# Reading a nanobody interface, edit by edit

The target is a bacterial polyketide cyclase, possibly a single domain of the protein, and the binder is a nanobody of 119 residues. All structures and binding effects here come from computation rather than measurement.

Target sequence: MTMLALGAATLLLASAFGASAHAQSLTPQQARAIVAPLYDALNEPLKKDVSALLASAANADYRSCSTNQDCLGREELAGQFKVFGTIIPDLHWTIKDIWTSGNRIVVRGEASGTPVQPLFGVRPTGKSFRTISIDMFTVRNGKLASAYHVENWAAAMQQIGQ

Starting design: QVQLVESGGGLVQAGGSLRLSCAASGYTSSIWYVGWYRQAPGKERELVAGIFSDNGVTYYADSVKGRFTISRDNAKNTVYLQMNSLKPEDTAVYYCAAKTSDNLGYRYWGQGTQVTVSS

This is the structural model for those sequences.
């Protein structure tokens, strides 16, 4: 296929390839603005409109994958955030660092809180946890399209279980 | 390893009731949370209700609060979803899923049971 005179115009801009590999690189500031509502939803979720915050951050077909196989859609994720808020009413999830590459965002975060329900089967002890998270996002049309993420819950369970 | 089997789905008229069952087998002592989820055609799956194994605390989605009740019979290793005042919008395949202490990041899923609410 020729990039003919169409592609020759001035577009060193690669914009003619909207569905192609052309991507405008996100700045860390743009990336932070895109992901912020998701992390806001994770800060005391029971006090937030989690569904509205997720809808502002993510496309309707957003998939969040905690393993390579187990992915949640946006509505199911909202329910999961509320369950986490039930377990950990003081849940805090802060952005520690943001890295970008094209339309991808990587966030290093920190989750903390004091569970009042069993967390992954560990009964409440009155102890708090503080643990790392890594979220890898892809962006489409200015919103999140997908995420693969990990959290060190093993460390969190050790911190609260003794 | 845990296996889950849902039952109790069917066709019901709006305003009617159904009780779904989620029977667990295998290493059921590892289960710390059971959730009921639903997925309507063309929609994503959503969490409807959940129950913690240890203390029986429950969660409900706003769309079902006051109409649905989740409960547990430990002797039968079964979790129930009593669905009252059913609406056509409740039509979906209903799934139960268990979270276990030995398998972080995964849920054990049942095969699902169809609920159809006619107007």
């Amino acid at each position: 296929m020729t990039m003919l005179a169409l592609g020759a115009a001035t577009l060193l801009l690669a914009s003619a390839f909207g569905a192609s590999a052309h991507a405008q690189s996100l700045t860390p500031q743009q990336a932070r603005a895109i992901v912020a509502p998701l992390y806001d939803a994770l800060n005391e979720p029971l006090k937030k409109d989690v569904s509205a915050l997720l809808a502002s951050a993510a496309n309707a077909d957003y998939r969040s994958c905690s393993t390579n196989q187990d992915c949640l859609g946006r509505e199911e994720l909202a329910g999961q955030f509320k369950v986490f808020g039930t377990i950990i009413p003081d849940l805090h999830w802060t952005i520690k660092d943001i890295w970008t590459s094209g339309n991808r965002i990587v966030v290093r975060g920190e989750a903390s809180g004091t569970p009042v329900q069993p967390l992954f089967g560990v009964r409440p002890t009155g102890k708090s946890f503080r643990t790392i998270s890594i979220d890898m996002f892809t962006v489409r049309n200015g919103k999140l399209a997908s995420a693969y993420h990990v959290e060190n819950w093993a460390a969190a369970m050790q911190q609260i279980g003794q | 390893q845990v296996q889950l089997v849902e039952s109790g789905g069917g066709l019901v008229q709006a305003g009617g009731s159904l009780r779904l069952s989620c029977a667990a087998s295998g290493y059921t002592s590892s289960i710390w949370y059971v959730g009921w989820y639903r997925q309507a055609p063309g929609k994503e799956r959503e969490l409807v209700a959940g129950i913690f194994s240890d203390n029986g605390v429950t969660y409900y989605a706003d769309s079902v609060k006051g109409r649905f009740t989740i409960s547990r019979d430990n002797a039968k290793n079964t979790v129930y979803l009593q669905m009252n005042s059913l609406k056509p919008e409740d039509t979906a395949v209903y799934y139960c899923a268990a979270k276990t202490s030995d398998n972080l990041g995964y849920r054990y899923w049942g095969q699902g049971t169809q609920v159809t609410v006619s107007s």

Numbering runs sequentially along each chain, without an antibody scheme.

In the starting design, the binder's CDR1 rests W32 on target I87, F120 and G121, and Y33 on V83. CDR2 lies along the target loop carrying Q117, P118 and R123, while CDR3 reaches F120 and M157 as well as the acidic D70 and E76. The framework joins in: binder Y37 and R45 meet target E76, and L47 meets G79. This design is our first running best.

## 1. Positions 52 and 104

Binder F52 packs against target I87 and Q117, and L104 against F120 and M157. How would predicted binding shift with F to D at position 52 and L to M at position 104?

Result: It would likely weaken sharply. The mutant has no reliable pose. A charge beside the nonpolar I87 may be costly, though the two edits cannot be separated.

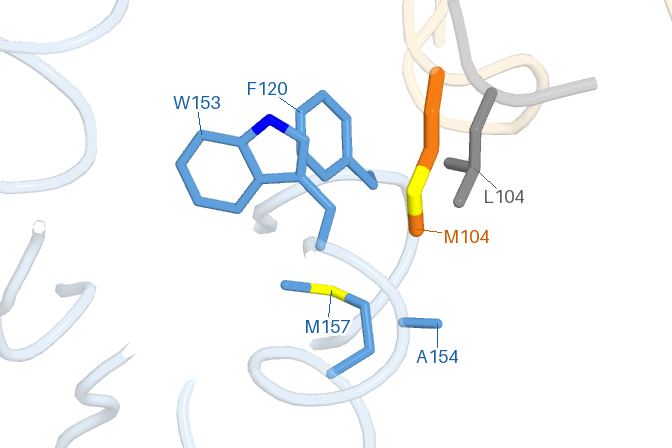
L to M at position 104 near target F120, W153, A154 and M157, with the old side chain gray, the new one orange and the target blue. Each close-up shows one of several predicted models, with close polar atoms joined by dashes; a bond that most other predictions lack is treated as absent in the text.

## 2. Positions 52 and 105

Binder F52 covers target I87 and Q117, while G105 grazes S66, T67 and D70. Is G to I at position 105, with F to G at position 52, predicted to bind better or worse?

Result: Far worse, with no convincing placement. Glycine presumably leaves I87 uncovered, and isoleucine may crowd the loop at S66.

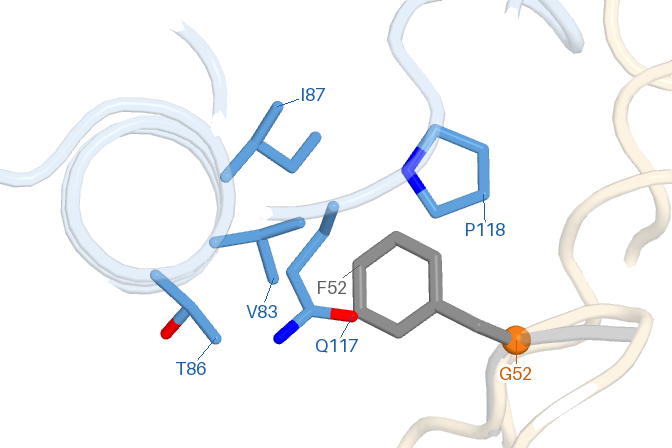
F to G at position 52, overlaid on the earlier pose, near target I87, Q117 and P118.

## 3. Positions 33 and 107

Binder Y33 rests on target V83, and R107 forms salt bridges with D70 and E76. Are Y to N at position 33 and R to K at position 107 worth making?

Result: Probably not; binding is predicted to fall. The pose becomes uncertain. Asparagine offers V83 little nonpolar surface, and lysine lacks arginine's broad hydrogen-bonding tip, so either could be responsible.

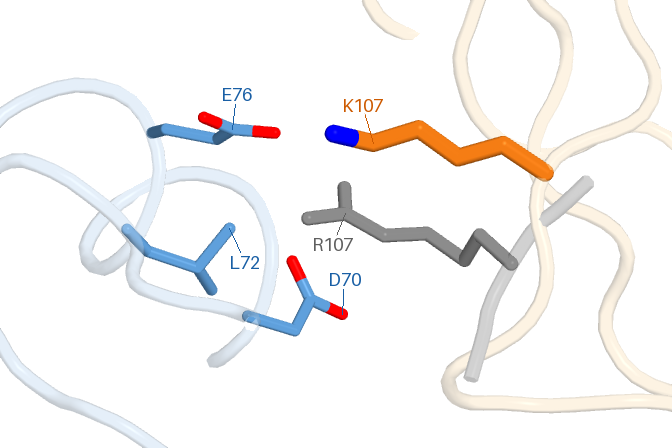
R to K at position 107, with target D70, L72 and E76.

## 4. Positions 54 and 57

Binder D54 lies against target P118 and pairs with R123; V57 touches Q117. Would you expect D to S at position 54 and V to A at position 57 to help engagement?

Result: No, they are predicted to hinder it. No dependable pose emerges. Both side chains shrink, and serine cannot replace the salt bridge, which may explain the loss.

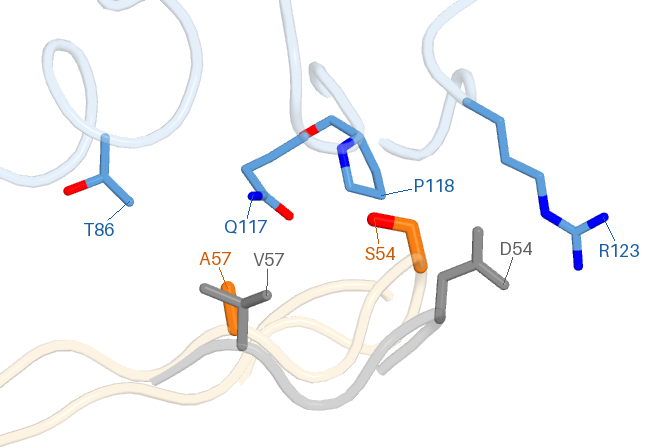
D to S at position 54 and V to A at position 57, overlaid on the earlier pose, near target Q117, P118 and R123.

## 5. Positions 59, 99 and 106

Binder Y59 packs against target K82 and V83, K99 brushes Q80, and Y106 leans on T67. Do Y to S at position 59, K to S at position 99 and Y to I at position 106 push predicted affinity up or down?

Result: Down, a long way. The mutant cannot be placed with confidence. Lost cover over the helix at V83 is one plausible cause among several.

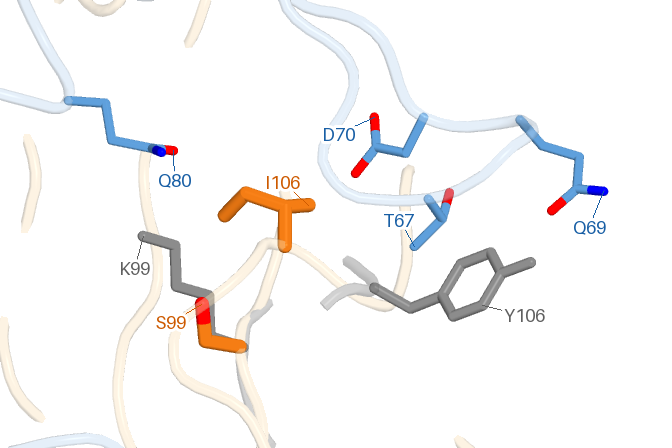
Y to I at position 106 and K to S at position 99, overlaid on the earlier pose, near target T67, D70 and Q80.

## 6. Positions 52 and 107

Binder F52 meets target I87 and Q117, and R107 bridges D70 and E76. Does F to H at position 52, with R to H at position 107, hurt or help?

Result: It hurts predicted binding badly, leaving the pose unsettled. Histidine is more polar than phenylalanine and, unlike arginine, mostly uncharged, so it may suit neither site.

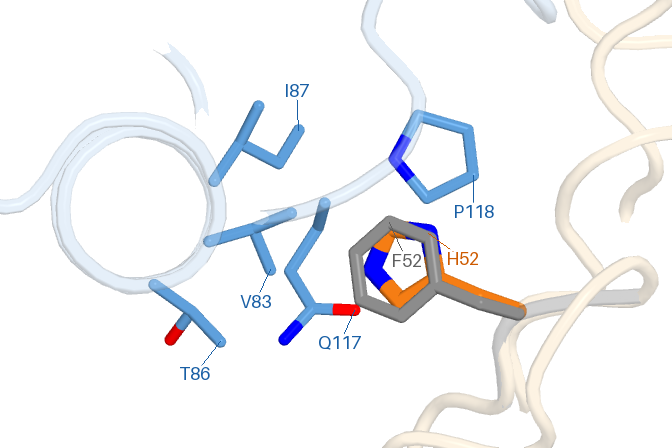
F to H at position 52, overlaid on the earlier pose, near target V83, I87 and Q117.

## 7. Positions 33, 57 and 101

Binder Y33 contacts target V83, V57 contacts Q117, and S101 just reaches F120. How would binding respond to Y to I at position 33, V to T at position 57 and S to V at position 101?

Result: It is predicted to weaken greatly. Without a trustworthy pose, the contacts cannot tell us why.

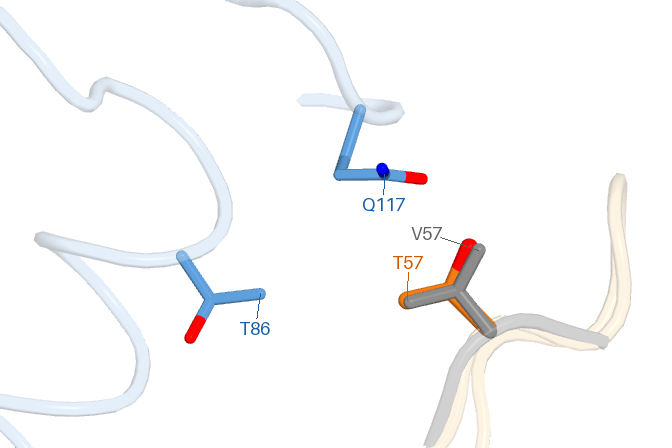
V to T at position 57, overlaid on the earlier pose, with target T86 and Q117.

## 8. Positions 52, 57 and 104

Binder F52 sits on target I87 and Q117, V57 on Q117, and L104 on F120 and M157. With F to I at position 52, V to N at position 57 and L to Y at position 104, should we expect better or worse binding?

Result: Far better in the prediction, and this mutant becomes the running best. I52 keeps the old contacts and adds target P118, N57 hydrogen-bonds to Q117, and Y104 extends to W153 and A154. Elsewhere, binder W32 gains L119 and N55 gains P118, while R107 gains a hydrogen bond to S66 and loses its E76 salt bridge.

A compact branched side chain may fit the loop more closely, an amide suits a glutamine partner, and a ring can cover more hydrophobic surface. The three edits arrive together, so none takes sole credit.

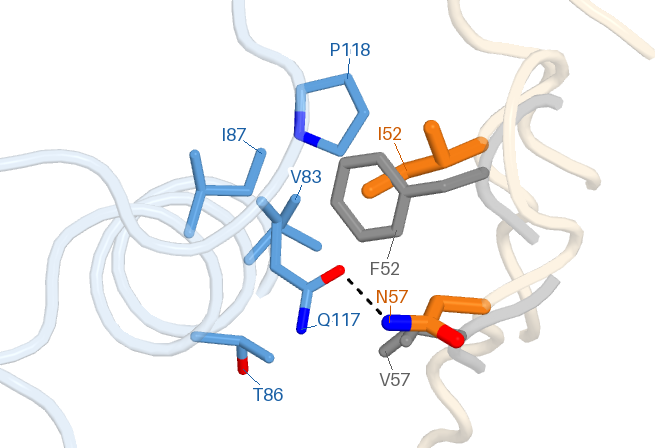
F to I at position 52 and V to N at position 57, with target I87, Q117 and P118.

## 9. Positions 33, 100 and 105

Binder Y33 lies on target V83, T100 has no lasting contact, and the G105 backbone hydrogen-bonds to S66. Is it worth trying Y to R at position 33, T to I at position 100 and G to S at position 105?

Result: Probably not; a steep fall in binding is predicted, with no firm pose. Charge may be unwelcome at V83, or CDR3 may need glycine's flexibility.

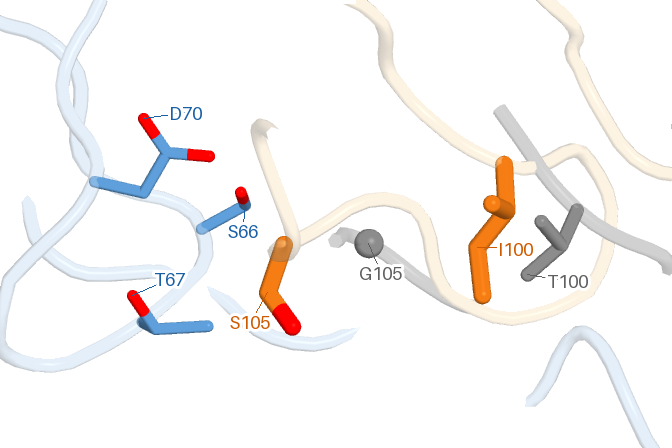
G to S at position 105 and T to I at position 100, with target S66, T67 and D70.

## 10. Positions 52 and 107

Binder I52 packs against target I87, Q117 and P118. R107 now hydrogen-bonds to S66 and Q80, pairs with D70 and rests on L72. Would I to Y at position 52 and R to I at position 107 help engagement?

Result: No, they are expected to hinder it severely. The placement is unreliable. Isoleucine cannot make arginine's side-chain polar bonds, a likely part of the cost.

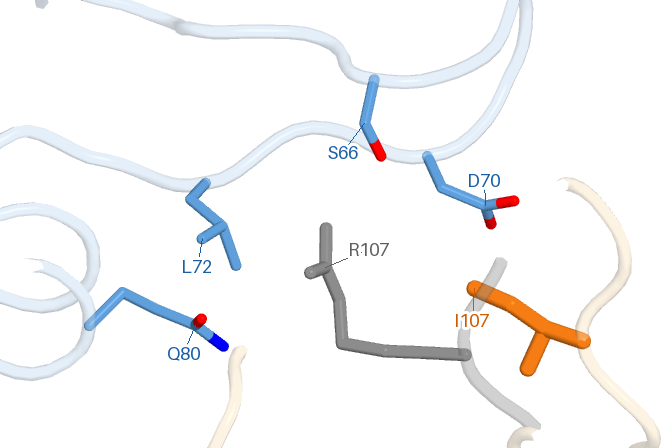
R to I at position 107, with target S66, D70, L72 and Q80.

## 11. Positions 52 and 107 again

Binder I52 sits by target I87, Q117 and P118, and R107 by S66, D70, L72 and Q80. Which way does predicted affinity move with I to R at position 52 and R to K at position 107?

Result: Far down. The binder adopts a different pose, where R52 forms a salt bridge with target E75 and a hydrogen bond with S51, and K107 only skims D70, C71, L72 and E76. The new bonds apparently cannot repay the loss of the earlier fit.

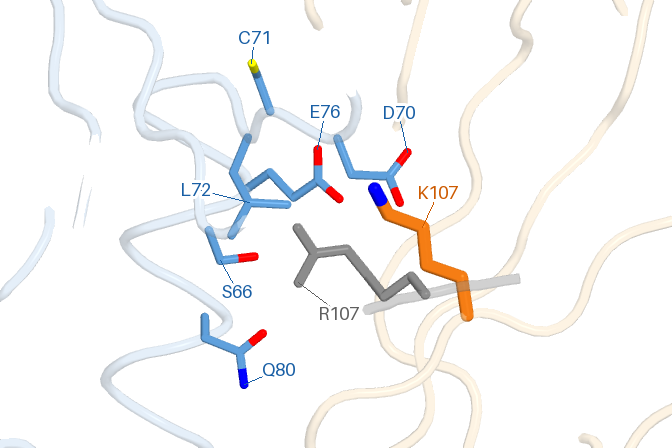
R to K at position 107, with target D70, C71, L72 and E76.

## 12. Positions 59 and 104

Binder Y59 touches target V83, and Y104 covers F120, W153, A154 and M157. Does Y to R at both position 59 and position 104 hurt or help?

Result: It hurts heavily in the prediction, and no clear pose remains. Both edits bring charge to nonpolar surfaces, probably a poor match.

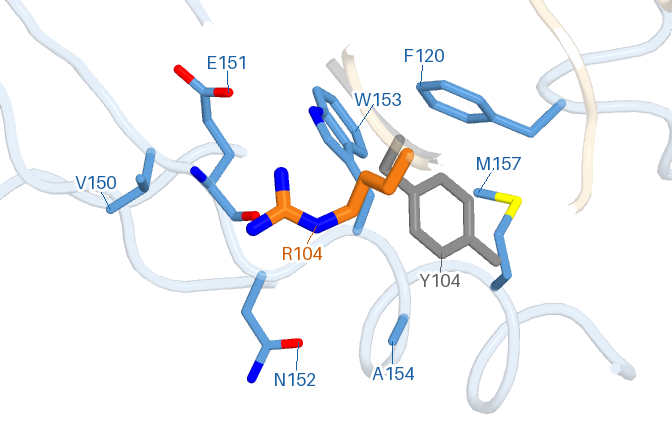
Y to R at position 104, overlaid on the earlier pose, near target F120, W153 and M157.

## 13. Positions 55, 104 and 107

Binder N55 hydrogen-bonds to target Q117 and touches P118, Y104 fills the W153 patch, and R107 pairs with D70. What happens to binding with N to W at position 55, Y to H at position 104 and R to Q at position 107?

Result: It would likely become much weaker, with the pose in doubt. Added bulk at Q117, a smaller ring at W153 and lost charge at D70 could each contribute.

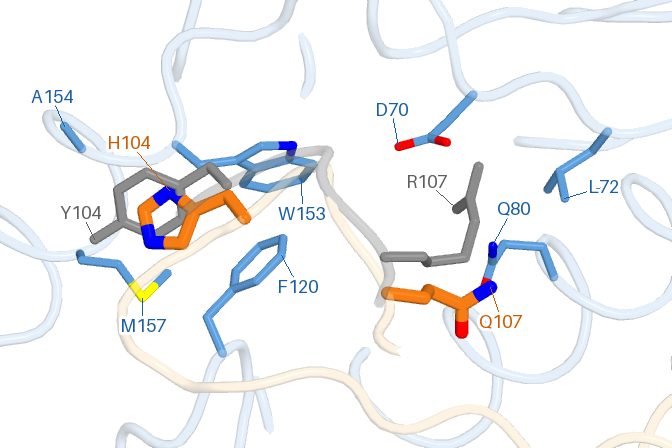
Y to H at position 104 and R to Q at position 107, with target D70, Q80, F120 and W153.

## 14. Positions 54 and 107

Binder D54 pairs with target R123, and R107 with D70. Does D to N at position 54, with R to S at position 107, make a better or worse predicted binder?

Result: Much worse, and without a credible pose. Neutral side chains can form neither salt bridge, which is the likeliest explanation.

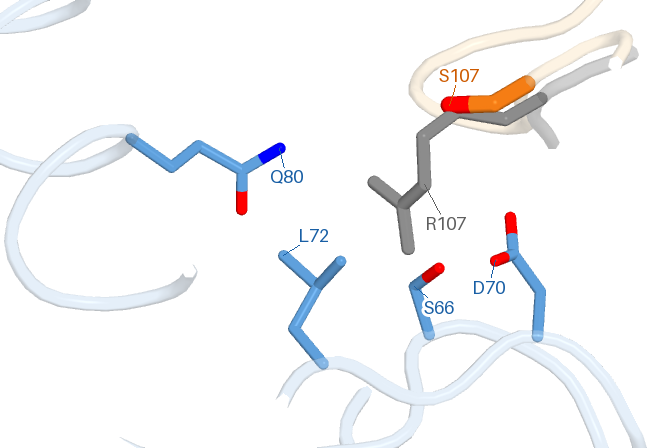
R to S at position 107, with target S66, D70, L72 and Q80.

## 15. Positions 54, 104 and 107

Binder D54 meets target P118 and R123, Y104 the W153 patch, and R107 the site around D70. Are D to E at position 54, Y to M at position 104 and R to K at position 107 worthwhile?

Result: Probably not; predicted binding drops sharply and the placement is uncertain. Every charge is preserved, so shape and hydrogen-bond geometry seem to matter too.

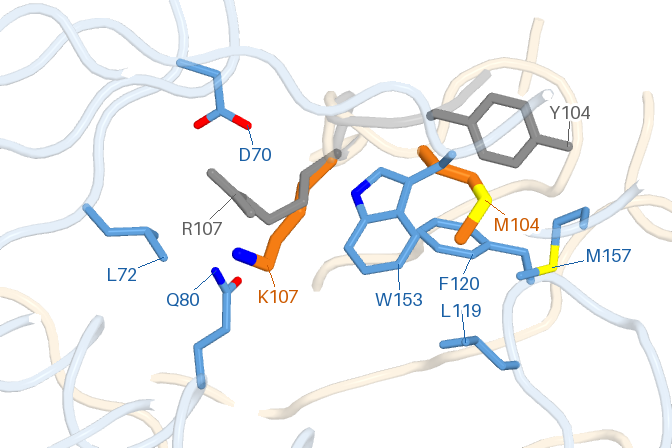
Y to M at position 104 and R to K at position 107, overlaid on the earlier pose, near target D70, Q80, F120 and W153.

## 16. Positions 32, 52 and 104

Binder W32 packs against target I87, L119, F120 and G121, I52 against I87, Q117 and P118, and Y104 against the W153 patch. Would you expect W to Y at position 32, I to F at position 52 and Y to M at position 104 to help?

Result: No, modelled engagement suffers greatly and no pose is secure. The starting design accommodates F52, so suspicion leans toward lost ring surface at positions 32 and 104.

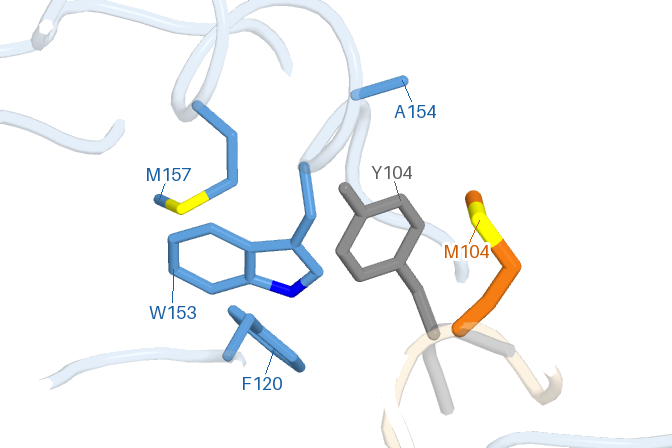
Y to M at position 104, overlaid on the earlier pose, with target F120, W153, A154 and M157.

## 17. Positions 54 and 106

Binder D54 touches target P118 and pairs with R123, while Y106 rests on T67. Do D to E at position 54 and Y to R at position 106 send predicted affinity up or down?

Result: Up, and this mutant becomes the running best. E54 retains the P118 contact and the R123 salt bridge, while R106 only grazes T67 and D70. These contacts do not explain the gain, though longer reach toward R123 or extra positive charge near D70 might. E54 also appears in mutant 15, so that loss more likely comes from its companion edits.

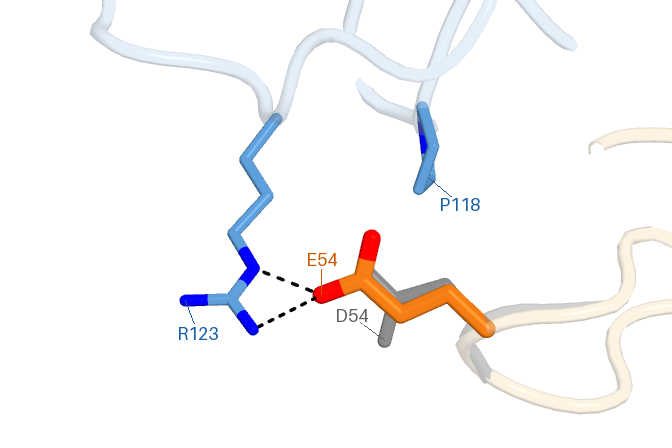
D to E at position 54, with target P118 and R123.

## What this target wants

The best design overall is mutant 17, carrying I52, N57 and Y104 from mutant 8, plus E54 and R106. It has a confident modelled interface and is predicted to bind far better than the start.

Final design: QVQLVESGGGLVQAGGSLRLSCAASGYTSSIWYVGWYRQAPGKERELVAGIISENGNTYYADSVKGRFTISRDNAKNTVYLQMNSLKPEDTAVYYCAAKTSDNYGRRYWGQGTQVTVSS

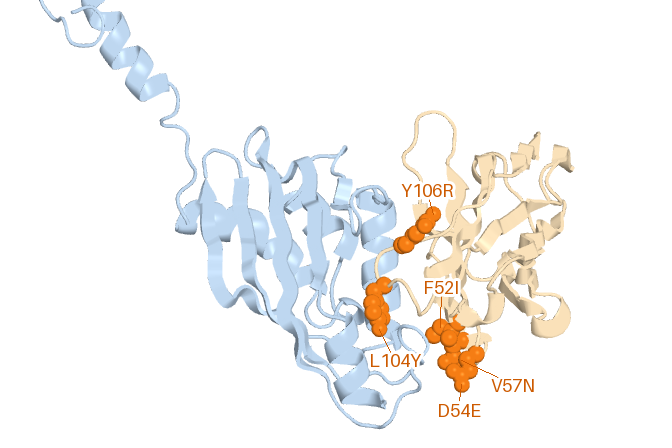
The final complex, with the target pale blue, the binder pale orange and side chains that differ from the start as orange spheres.

Since every mutant combines edits, preferences at single positions remain inferences. The predictions favor large aromatics at binder positions 32 and 104, covering target F120 and its hydrophobic neighbors, and isoleucine at 52, against I87 and P118. Tyrosines at 33 and 59 stay on target V83, and the unedited framework residues Y37, R45 and L47 hold the helix at E76 and G79.

On the polar side, they favor asparagines at binder 55 and 57 for target Q117, an acid at 54 for R123, lysine at 99 for Q80, and glycine at 105 beside S66. Arginine at 107 ties together target S66, D70, L72 and Q80, and every mutant replacing it fares worse, even with lysine. Position 106 accepts arginine with little direct contact.

The predictions argue against putting charge on the nonpolar patches, shrinking the aromatics that cover them, or neutralizing the binder's partners for target D70 and R123.